# Mutating a nanobody against a Ruminococcus DUF3846 protein

The starting design was a 114-residue nanobody (VHH) modelled against a DUF3846 domain-containing protein from Ruminococcus, possibly just one domain of it. All structures and binding effects here came from computation, not from bench experiments.

Target sequence: MKVLIETPEDSLSLENEVIKAVSEGAEHCFPLERLEEAVVITTDMGPFYDDMGLALRMDDGTAVFILSGHRDYDPFLFQQLSKSIEIDYEAIIQASACTDNKIFRIYKRD

Starting nanobody: QVQLQESGGGLVQAGGSLRLSCAASGSSISNLPSGWYRQAPGKQREFVAISLKSGSYAAGSVKGRFTISRDNAKNTVYLQMNSLEPEDTAVYYCNVQEKITHYWGQGTQVTVSA

Modelled complex:
Amino acid sequence: MKVLIETPEDSLSLENEVIKAVSEGAEHCFPLERLEEAVVITTDMGPFYDDMGLALRMDDGTAVFILSGHRDYDPFLFQQLSKSIEIDYEAIIQASACTDNKIFRIYKRD
Amino acid sequence: QVQLQESGGGLVQAGGSLRLSCAASGSSISNLPSGWYRQAPGKQREFVAISLKSGSYAAGSVKGRFTISRDNAKNTVYLQMNSLEPEDTAVYYCNVQEKITHYWGQGTQVTVSA
Repeated sequence: MKVLIETPEDSLSLENEVIKAVSEGAEHCFPLERLEEAVVITTDMGPFYDDMGLALRMDDGTAVFILSGHRDYDPFLFQQLSKSIEIDYEAIIQASACTDNKIFRIYKRD
Repeated sequence: QVQLQESGGGLVQAGGSLRLSCAASGSSISNLPSGWYRQAPGKQREFVAISLKSGSYAAGSVKGRFTISRDNAKNTVYLQMNSLEPEDTAVYYCNVQEKITHYWGQGTQVTVSA
């Protein structure tokens, strides 16, 4: 299943160790322990018009995706998630400089 | 175990510049993610920029106007703020991260007048 955080009415937050994603009026909740992997995906061109986005892969294969231009991207990544998991900031910096289609892992569950 | 002291805040007119400094003590920050957050009245604290020795990343709202840098010999991180706008008015906080532990300074006020 893919959960896309695209419009201003969509939202993504981490509250009490639960990832809360609202997409197209539907709420999806994932306890943080279900997060298997987080990656930054870069693109030279795409349907989202931003060069960068964050993808969260759950243990059941569900993916949550948010573009770097969405208002919840920075608060989610740098203010909420960073307090609960160890983020690879070097991968984020490399992704921000990348102009090609590429995937940069920033977290993987042990 | 890391103590952080910010300086360089103040009052500036729109279009102006300020340079913030954050001096760290207790431990070296040369290998730690170090950066800046800010909080405007009535708003949540928001990410501004982060630095590692490999490079830096800035929030979209300040990209191109703010530059983060560091001087590891002085155990200090800097935020150069150019083309300041009234919307940049906030208390600016230094942040250093050790794994999931966040260390914060006391903050320095930046006020940008129209």

Numbering runs sequentially along each chain, without an antibody scheme. The nanobody sat on a largely helical surface. Its framework residues Tyr37, Arg45 and Phe47 held target Phe78 and Gln79. Pro33 in CDR1 and Ile50 and Leu52 in CDR2 gathered around target Tyr89, while CDR2's Tyr57 lay against target Met52, Phe78, Ile92 and Ser96. In CDR3, Gln97 hydrogen-bonded to target Tyr89, and Lys99, Ile100 and His102 covered target Ser82 through Glu86.

Each variant was compared with its parent, the best design up to that point.

## I50V and G55R

Introducing I50V and G55R decreased predicted affinity. In CDR2, Val50 kept isoleucine's contact with target Tyr89, and Arg55 reached target Ile93 and Gln94, where glycine had only grazed Ile93. Binder Lys53 gained a salt bridge to target Glu90 and binder Gln97 a hydrogen bond to the target Ser82 backbone, but binder Leu52 came off Ile93. These contacts did not readily explain the decline.

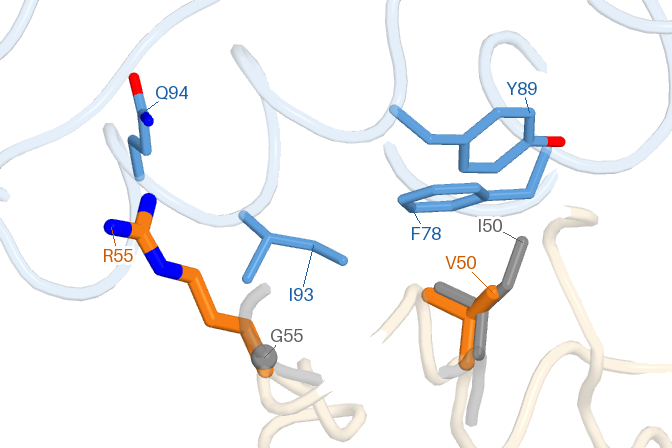
I50V and G55R near target Phe78, Tyr89, Ile93 and Gln94, with old side chains gray, new ones orange and target residues blue. Only one of the repeated predictions is pictured each time, with dashes for its possible hydrogen bonds; the text follows the consensus of the predictions, so the two can differ.

## I50P and L52F

The model said I50P with L52F greatly weakened the interface, and it could not place the binder reliably. Both original residues had touched target Tyr89, with Leu52 also reaching Glu90 and Ile93. Proline may have distorted the strand leading into CDR2, or phenylalanine may have been too bulky.

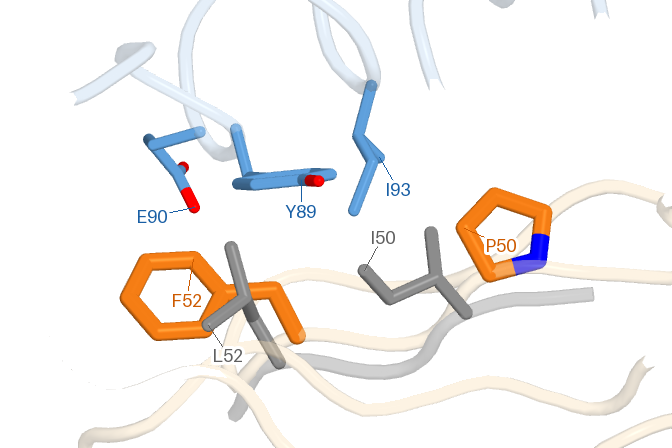
I50P and L52F beside target Tyr89, Glu90 and Ile93.

## P33A and I100S

Set against the parent, the P33A/I100S variant was a much weaker predicted binder, with no dependable docking. Pro33 had rested on target Tyr89, and Ile100 on target Lys83, Ser84 and Ile85. Both mutations removed nonpolar surface, so lost packing at either site was a plausible cause.

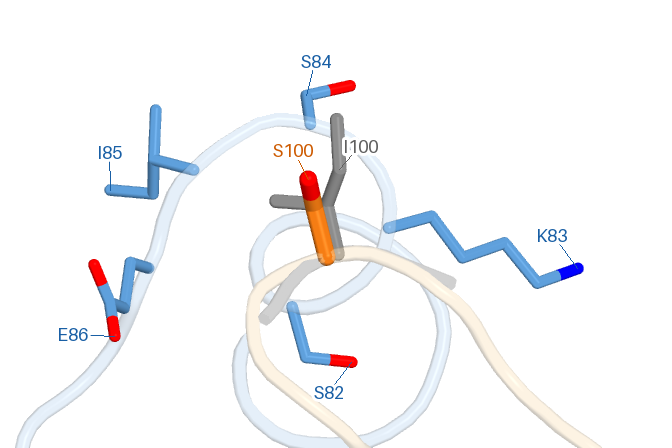
I100S beside target Ser82 through Glu86.

## G55D

Applied to the parent, G55D disfavored binding in the model. Asp55 pressed against target Ile93, which glycine had only brushed, while binder Leu52 lost Ile93 and binder Tyr57 lost target Met52. A carboxylate is a poor partner for isoleucine, and the CDR2 turn may also have needed glycine's backbone freedom. The parent was kept.

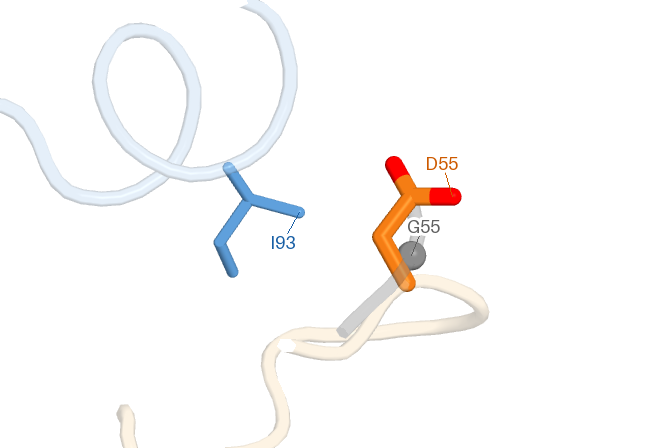
G55D next to target Ile93.

## Q97Y and I100F

Introducing Q97Y and I100F sharply lowered predicted affinity and left the binding mode uncertain. Gln97 had both packed against and hydrogen-bonded to target Tyr89, while Ile100 had covered target Lys83 through Ile85. Aromatic rings may have crowded this CDR3 contact, though the mutations' effects could not be separated.

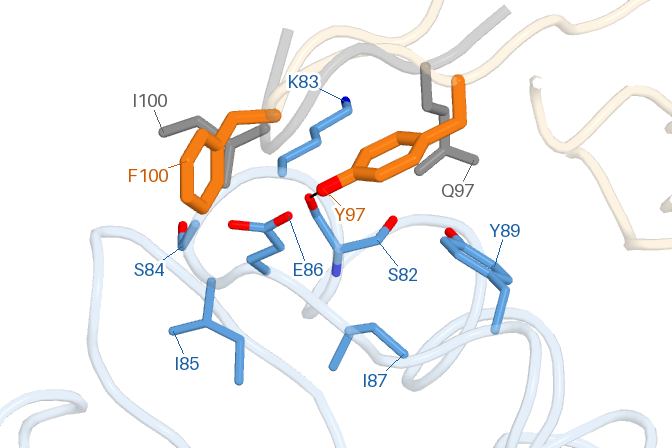
Q97Y and I100F with target Ser82 through Ile87 and Tyr89.

## P33L and L52F

According to the model, P33L with L52F severely weakened the interface, and no convincing complex emerged. Both mutations enlarged residues touching target Tyr89, which suggested limited room around that ring. L52F had now appeared in two unfavorable pairs, but never by itself.

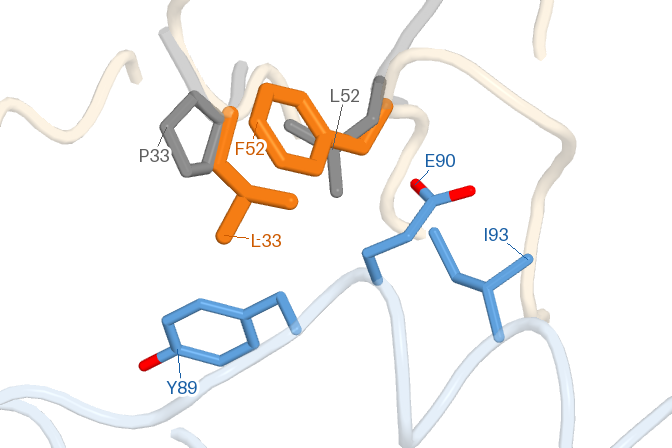
P33L and L52F around target Tyr89, Glu90 and Ile93.

## I100H

The I100H variant was predicted to bind far more weakly than the parent and could not be docked with confidence. This mutation stood alone, so the effect belonged to position 100. A flat, polar imidazole apparently could not replace compact, branched isoleucine against target Lys83, Ser84 and Ile85.

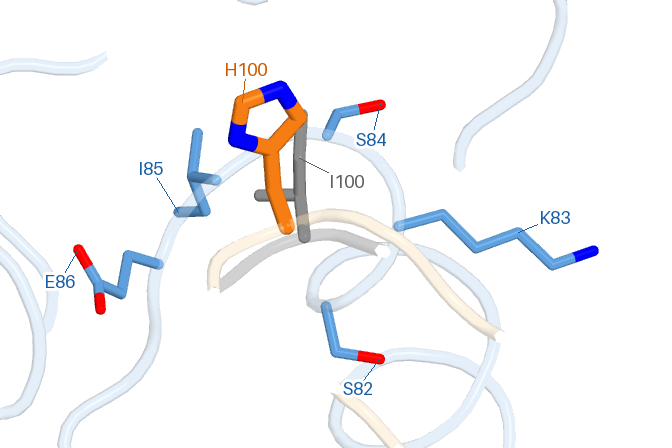
I100H beside target Ser82 through Glu86.

## S54F and I100R

Together, S54F and I100R strongly disfavored modelled binding, leaving no trustworthy pose. Ser54 in CDR2 had only skimmed target Glu90 and Ile93, and phenylalanine added considerable bulk there. Arginine put a long, positive side chain where Ile100 had touched target Lys83, so size or charge repulsion could also have contributed.

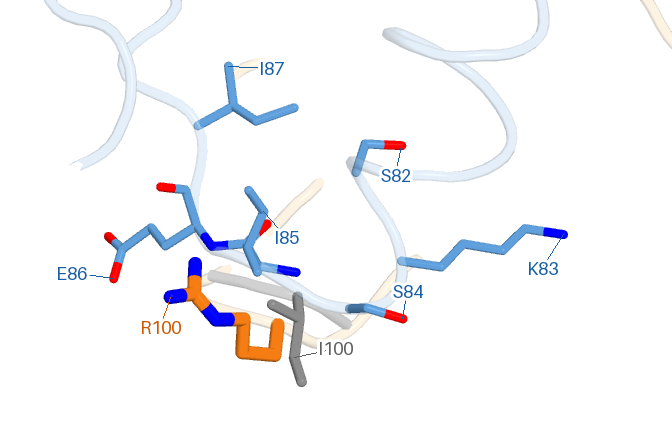
I100R, laid onto the earlier design's pose, with target Ser82 through Ile87.

## Y57L

Introducing Y57L increased predicted affinity. Leucine kept tyrosine's contacts with target Phe78 and Ile92, gave up Met52 and Ser96, and picked up Ile93. Binder His102 also gained packing against target Ser82. The smaller aliphatic side chain probably fitted the hydrophobic patch formed by Phe78, Ile92 and Ile93 more neatly. This variant became the parent.

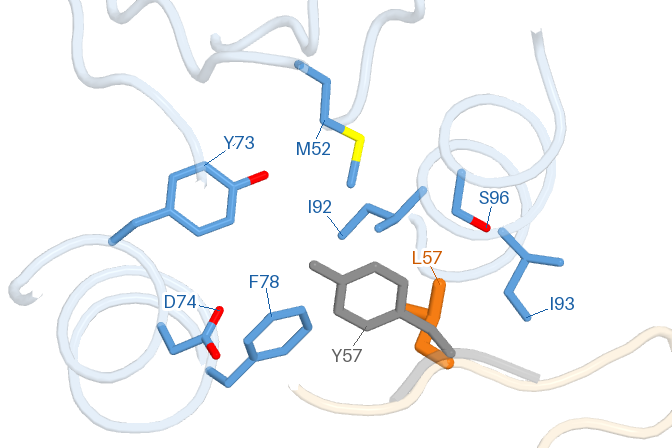
Y57L among target Met52, Tyr73, Asp74, Phe78, Ile92, Ile93 and Ser96.

## L52H and H102V

The model said L52H with H102V badly weakened the interface, and it found no reliable placement. His102 had hydrogen-bonded to the backbone and side chain of target Ser82, which valine's side chain cannot do. L52H meanwhile put a polar ring where leucine had met target Tyr89, Glu90 and Ile93. Either could have been responsible.

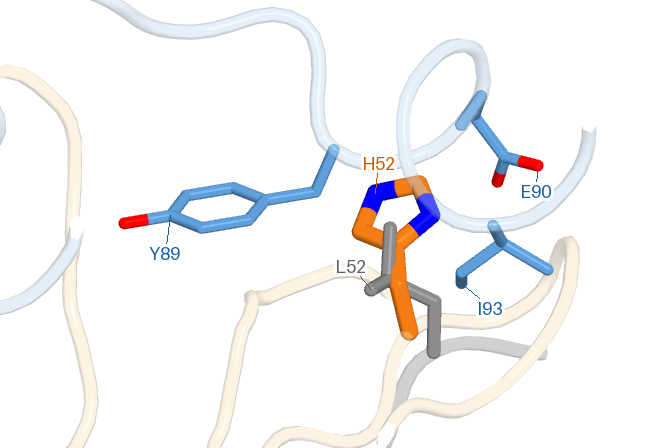
L52H, superimposed on the earlier design's pose, with target Tyr89, Glu90 and Ile93.

## S54G and L57G

Against the parent, the S54G/L57G variant was a weaker predicted binder, and it docked differently. In the parent, Ser54 hydrogen-bonded to target Glu90 and Leu57 covered target Phe78, Ile92 and Ile93. Afterward, Gly54 only brushed target Asp74 and Phe78, and Gly57 grazed target Tyr89. Without those side chains, CDR2 probably had too little to hold it in place.

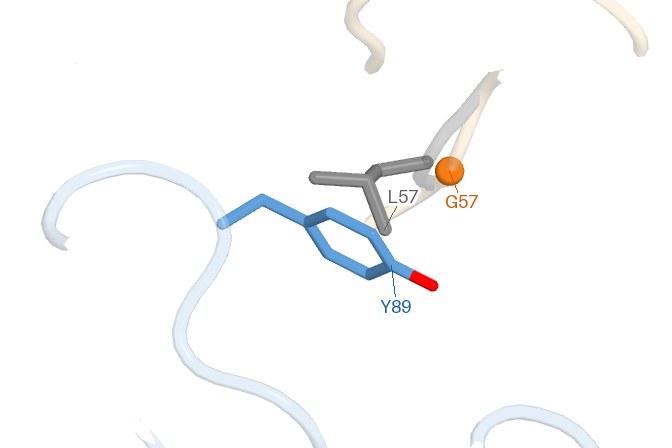
L57G near target Tyr89, with the old binder laid onto the new pose.

## S56E

Applied to the parent, S56E was predicted to disfavor binding. Serine and glutamate at this CDR2 position both made only glancing contact with target Ile93, so the contacts offered no explanation. Added negative charge near an already acidic target was one possibility.

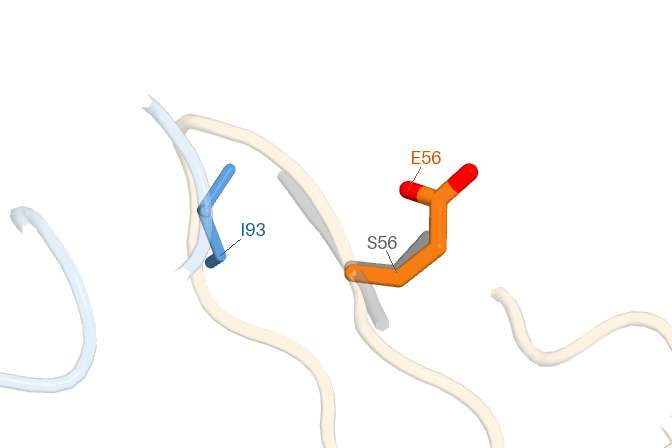
S56E near target Ile93.

## A58Y and I100T

Introducing A58Y and I100T raised predicted affinity. Neither alanine nor tyrosine at CDR2 position 58 touched the target consistently. Thr100 kept isoleucine's contacts with target Lys83, Ser84 and Ile85, and binder Ile50 gained target Phe78. Threonine is beta-branched like isoleucine, and its hydroxyl may have suited this partly polar stretch, but neither mutation was isolated. Both were carried into the new parent.

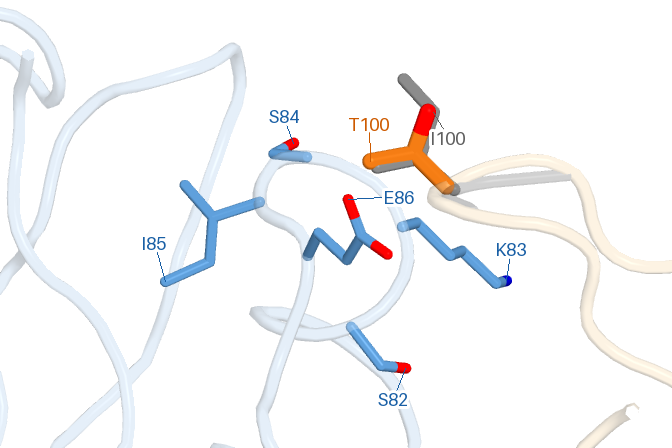
I100T beside target Ser82 through Glu86.

## L57W

In the model, L57W greatly weakened the interface and left the pose unresolved. Leucine had fitted against target Phe78, Ile92 and Ile93. Tryptophan is also hydrophobic, so the likely problem was size or shape: the site had accommodated tyrosine and preferred leucine, but apparently could not take an indole.

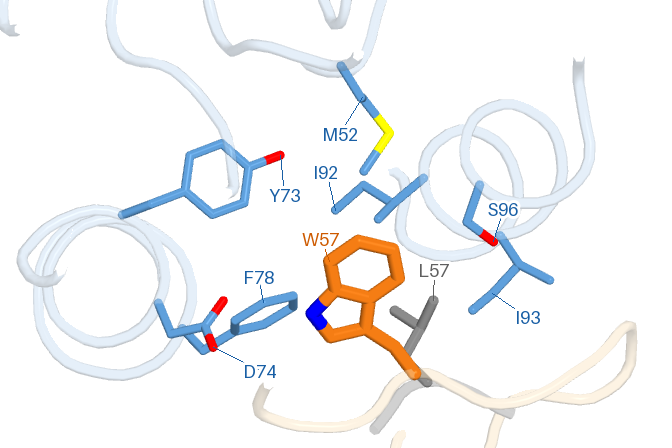
L57W among target Met52, Tyr73, Asp74, Phe78, Ile92, Ile93 and Ser96.

## S54A and S56G

The S54A/S56G variant was a far weaker predicted binder than the parent. Ala54 lost serine's hydrogen bond to target Glu90, while position 56 still just grazed target Ile93. Farther away, binder Phe47 lost its backbone hydrogen bond to target Gln79, binder Thr100 its contact with target Lys83, and binder His102 its hydrogen bond to the target Ser82 side chain. Loosening CDR2 may have unsettled the whole interface.

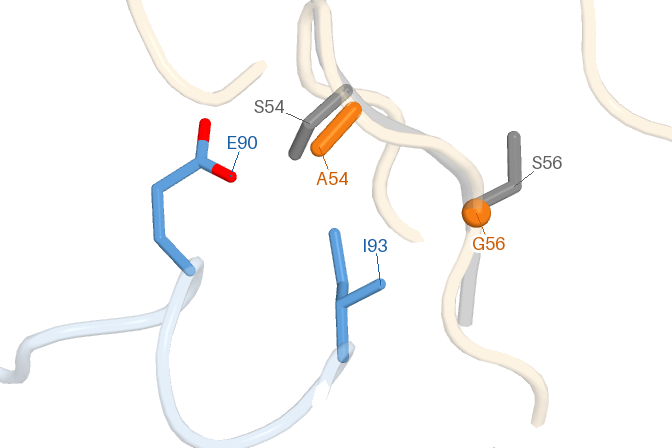
S54A and S56G near target Glu90 and Ile93.

## L57D and T100A

Applied together, L57D and T100A heavily disfavored predicted binding, and no credible docking remained. Aspartate put a charge where leucine had met target Phe78, Ile92 and Ile93, and burying one is usually costly. Alanine removed the branched side chain lying along target Lys83 through Ile85. Both may have contributed.

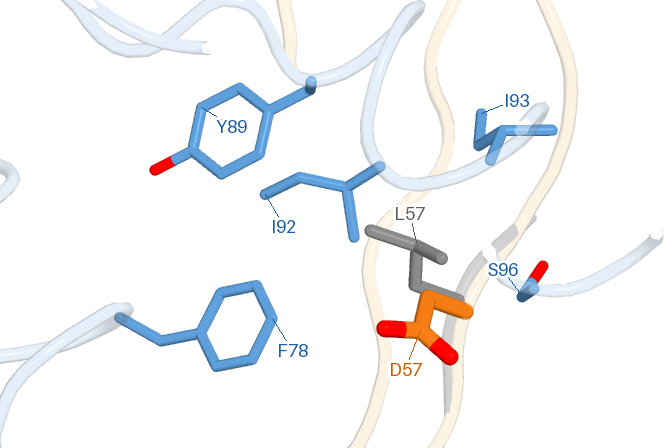
L57D, overlaid on the earlier design's pose, with target Phe78, Tyr89, Ile92, Ile93 and Ser96.

## L52A and L57I

Introducing L52A and L57I increased predicted affinity. Leu52 had packed against target Tyr89 and Ile93, which Ala52 only brushed. Ile57 kept target Phe78, Ile92 and Ile93 and added Tyr89. Binder Lys53 and Ser54 gained backbone hydrogen bonds with target Glu90, although binder Thr100 lost target Lys83. A smaller residue 52 may have let CDR2 settle closer while isoleucine took over some packing, but only the pair was tested. It became the parent.

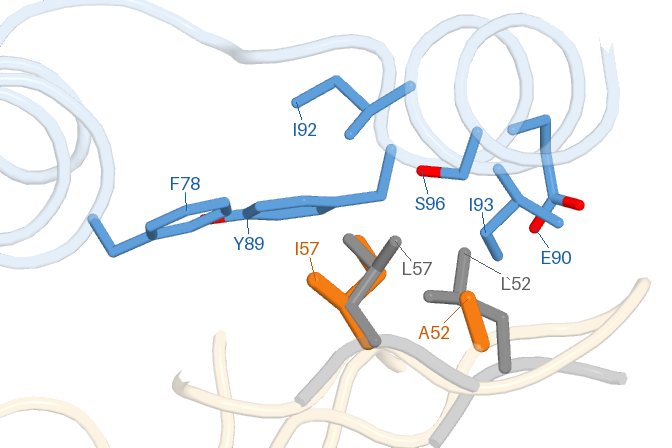
L52A and L57I with target Phe78, Tyr89, Glu90, Ile92, Ile93 and Ser96.

## G55R and Q97E

The model said G55R with Q97E drastically weakened the interface, leaving the binder's position in doubt. Gly55 had scarcely touched target Ile93, and replacing it had accompanied a decline each time. Glutamate swapped the amide that hydrogen-bonded to target Tyr89 for a charged group unable to donate such a bond. Neither mutation could be singled out, and the parent stayed.

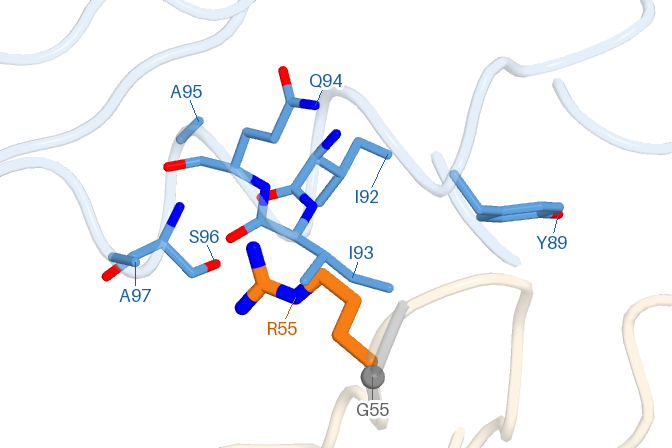
G55R, laid onto the earlier design's pose, with target Tyr89 and Ile92 through Ala97.

## The resulting design

The best design overall was the L52A/L57I variant, which differed from the start by L52A, Y57I, A58Y and I100T. It was predicted to bind far better than the starting nanobody, with a confidently modelled interface.

Final sequence: QVQLQESGGGLVQAGGSLRLSCAASGSSISNLPSGWYRQAPGKQREFVAISAKSGSIYAGSVKGRFTISRDNAKNTVYLQMNSLEPEDTAVYYCNVQEKTTHYWGQGTQVTVSA

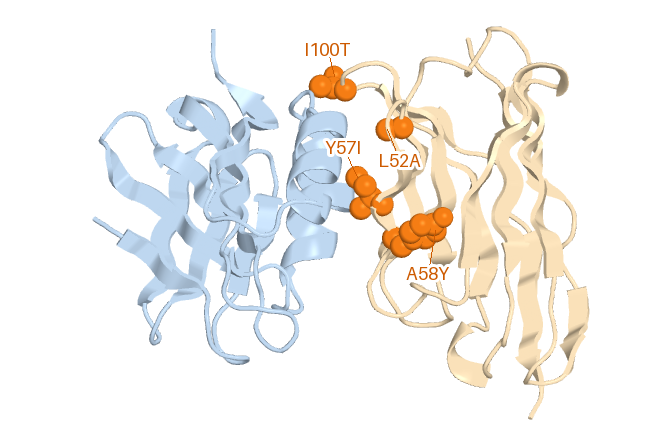
The final complex, with the target pale blue, the binder pale orange and side chains that differ from the start as orange spheres.

## What this target wants from a binder

The predictions favored a medium-sized aliphatic residue at binder position 57, leucine or isoleucine, against target Phe78, Ile92 and Ile93. Tryptophan was disfavored there, as were pairs containing glycine or aspartate. Target Tyr89 was the hub, surrounded by binder Pro33, Ile50, Ile57 and the hydrogen-bonding Gln97, and variants adding rings or bulk at 33, 52 or 97 fared poorly.

In CDR2, the model favored Ala52 alongside Ile57, with Lys53 and Ser54 hydrogen-bonding to target Glu90. It preferred Gly55 and Ser56 to the charged replacements tried.

In CDR3, the predictions favored a compact, beta-branched threonine or isoleucine at 100 against target Ser84 and Ile85, with His102 hydrogen-bonding to target Ser82. Histidine at 100 was one to avoid, and phenylalanine, arginine, serine and alanine appeared there only in unfavorable pairs. Framework Tyr37, Arg45 and Phe47 held target Phe78 and Gln79 in the final model, and Lys99 rested on target Glu86, but these were never mutated, so their side-chain preferences remained untested.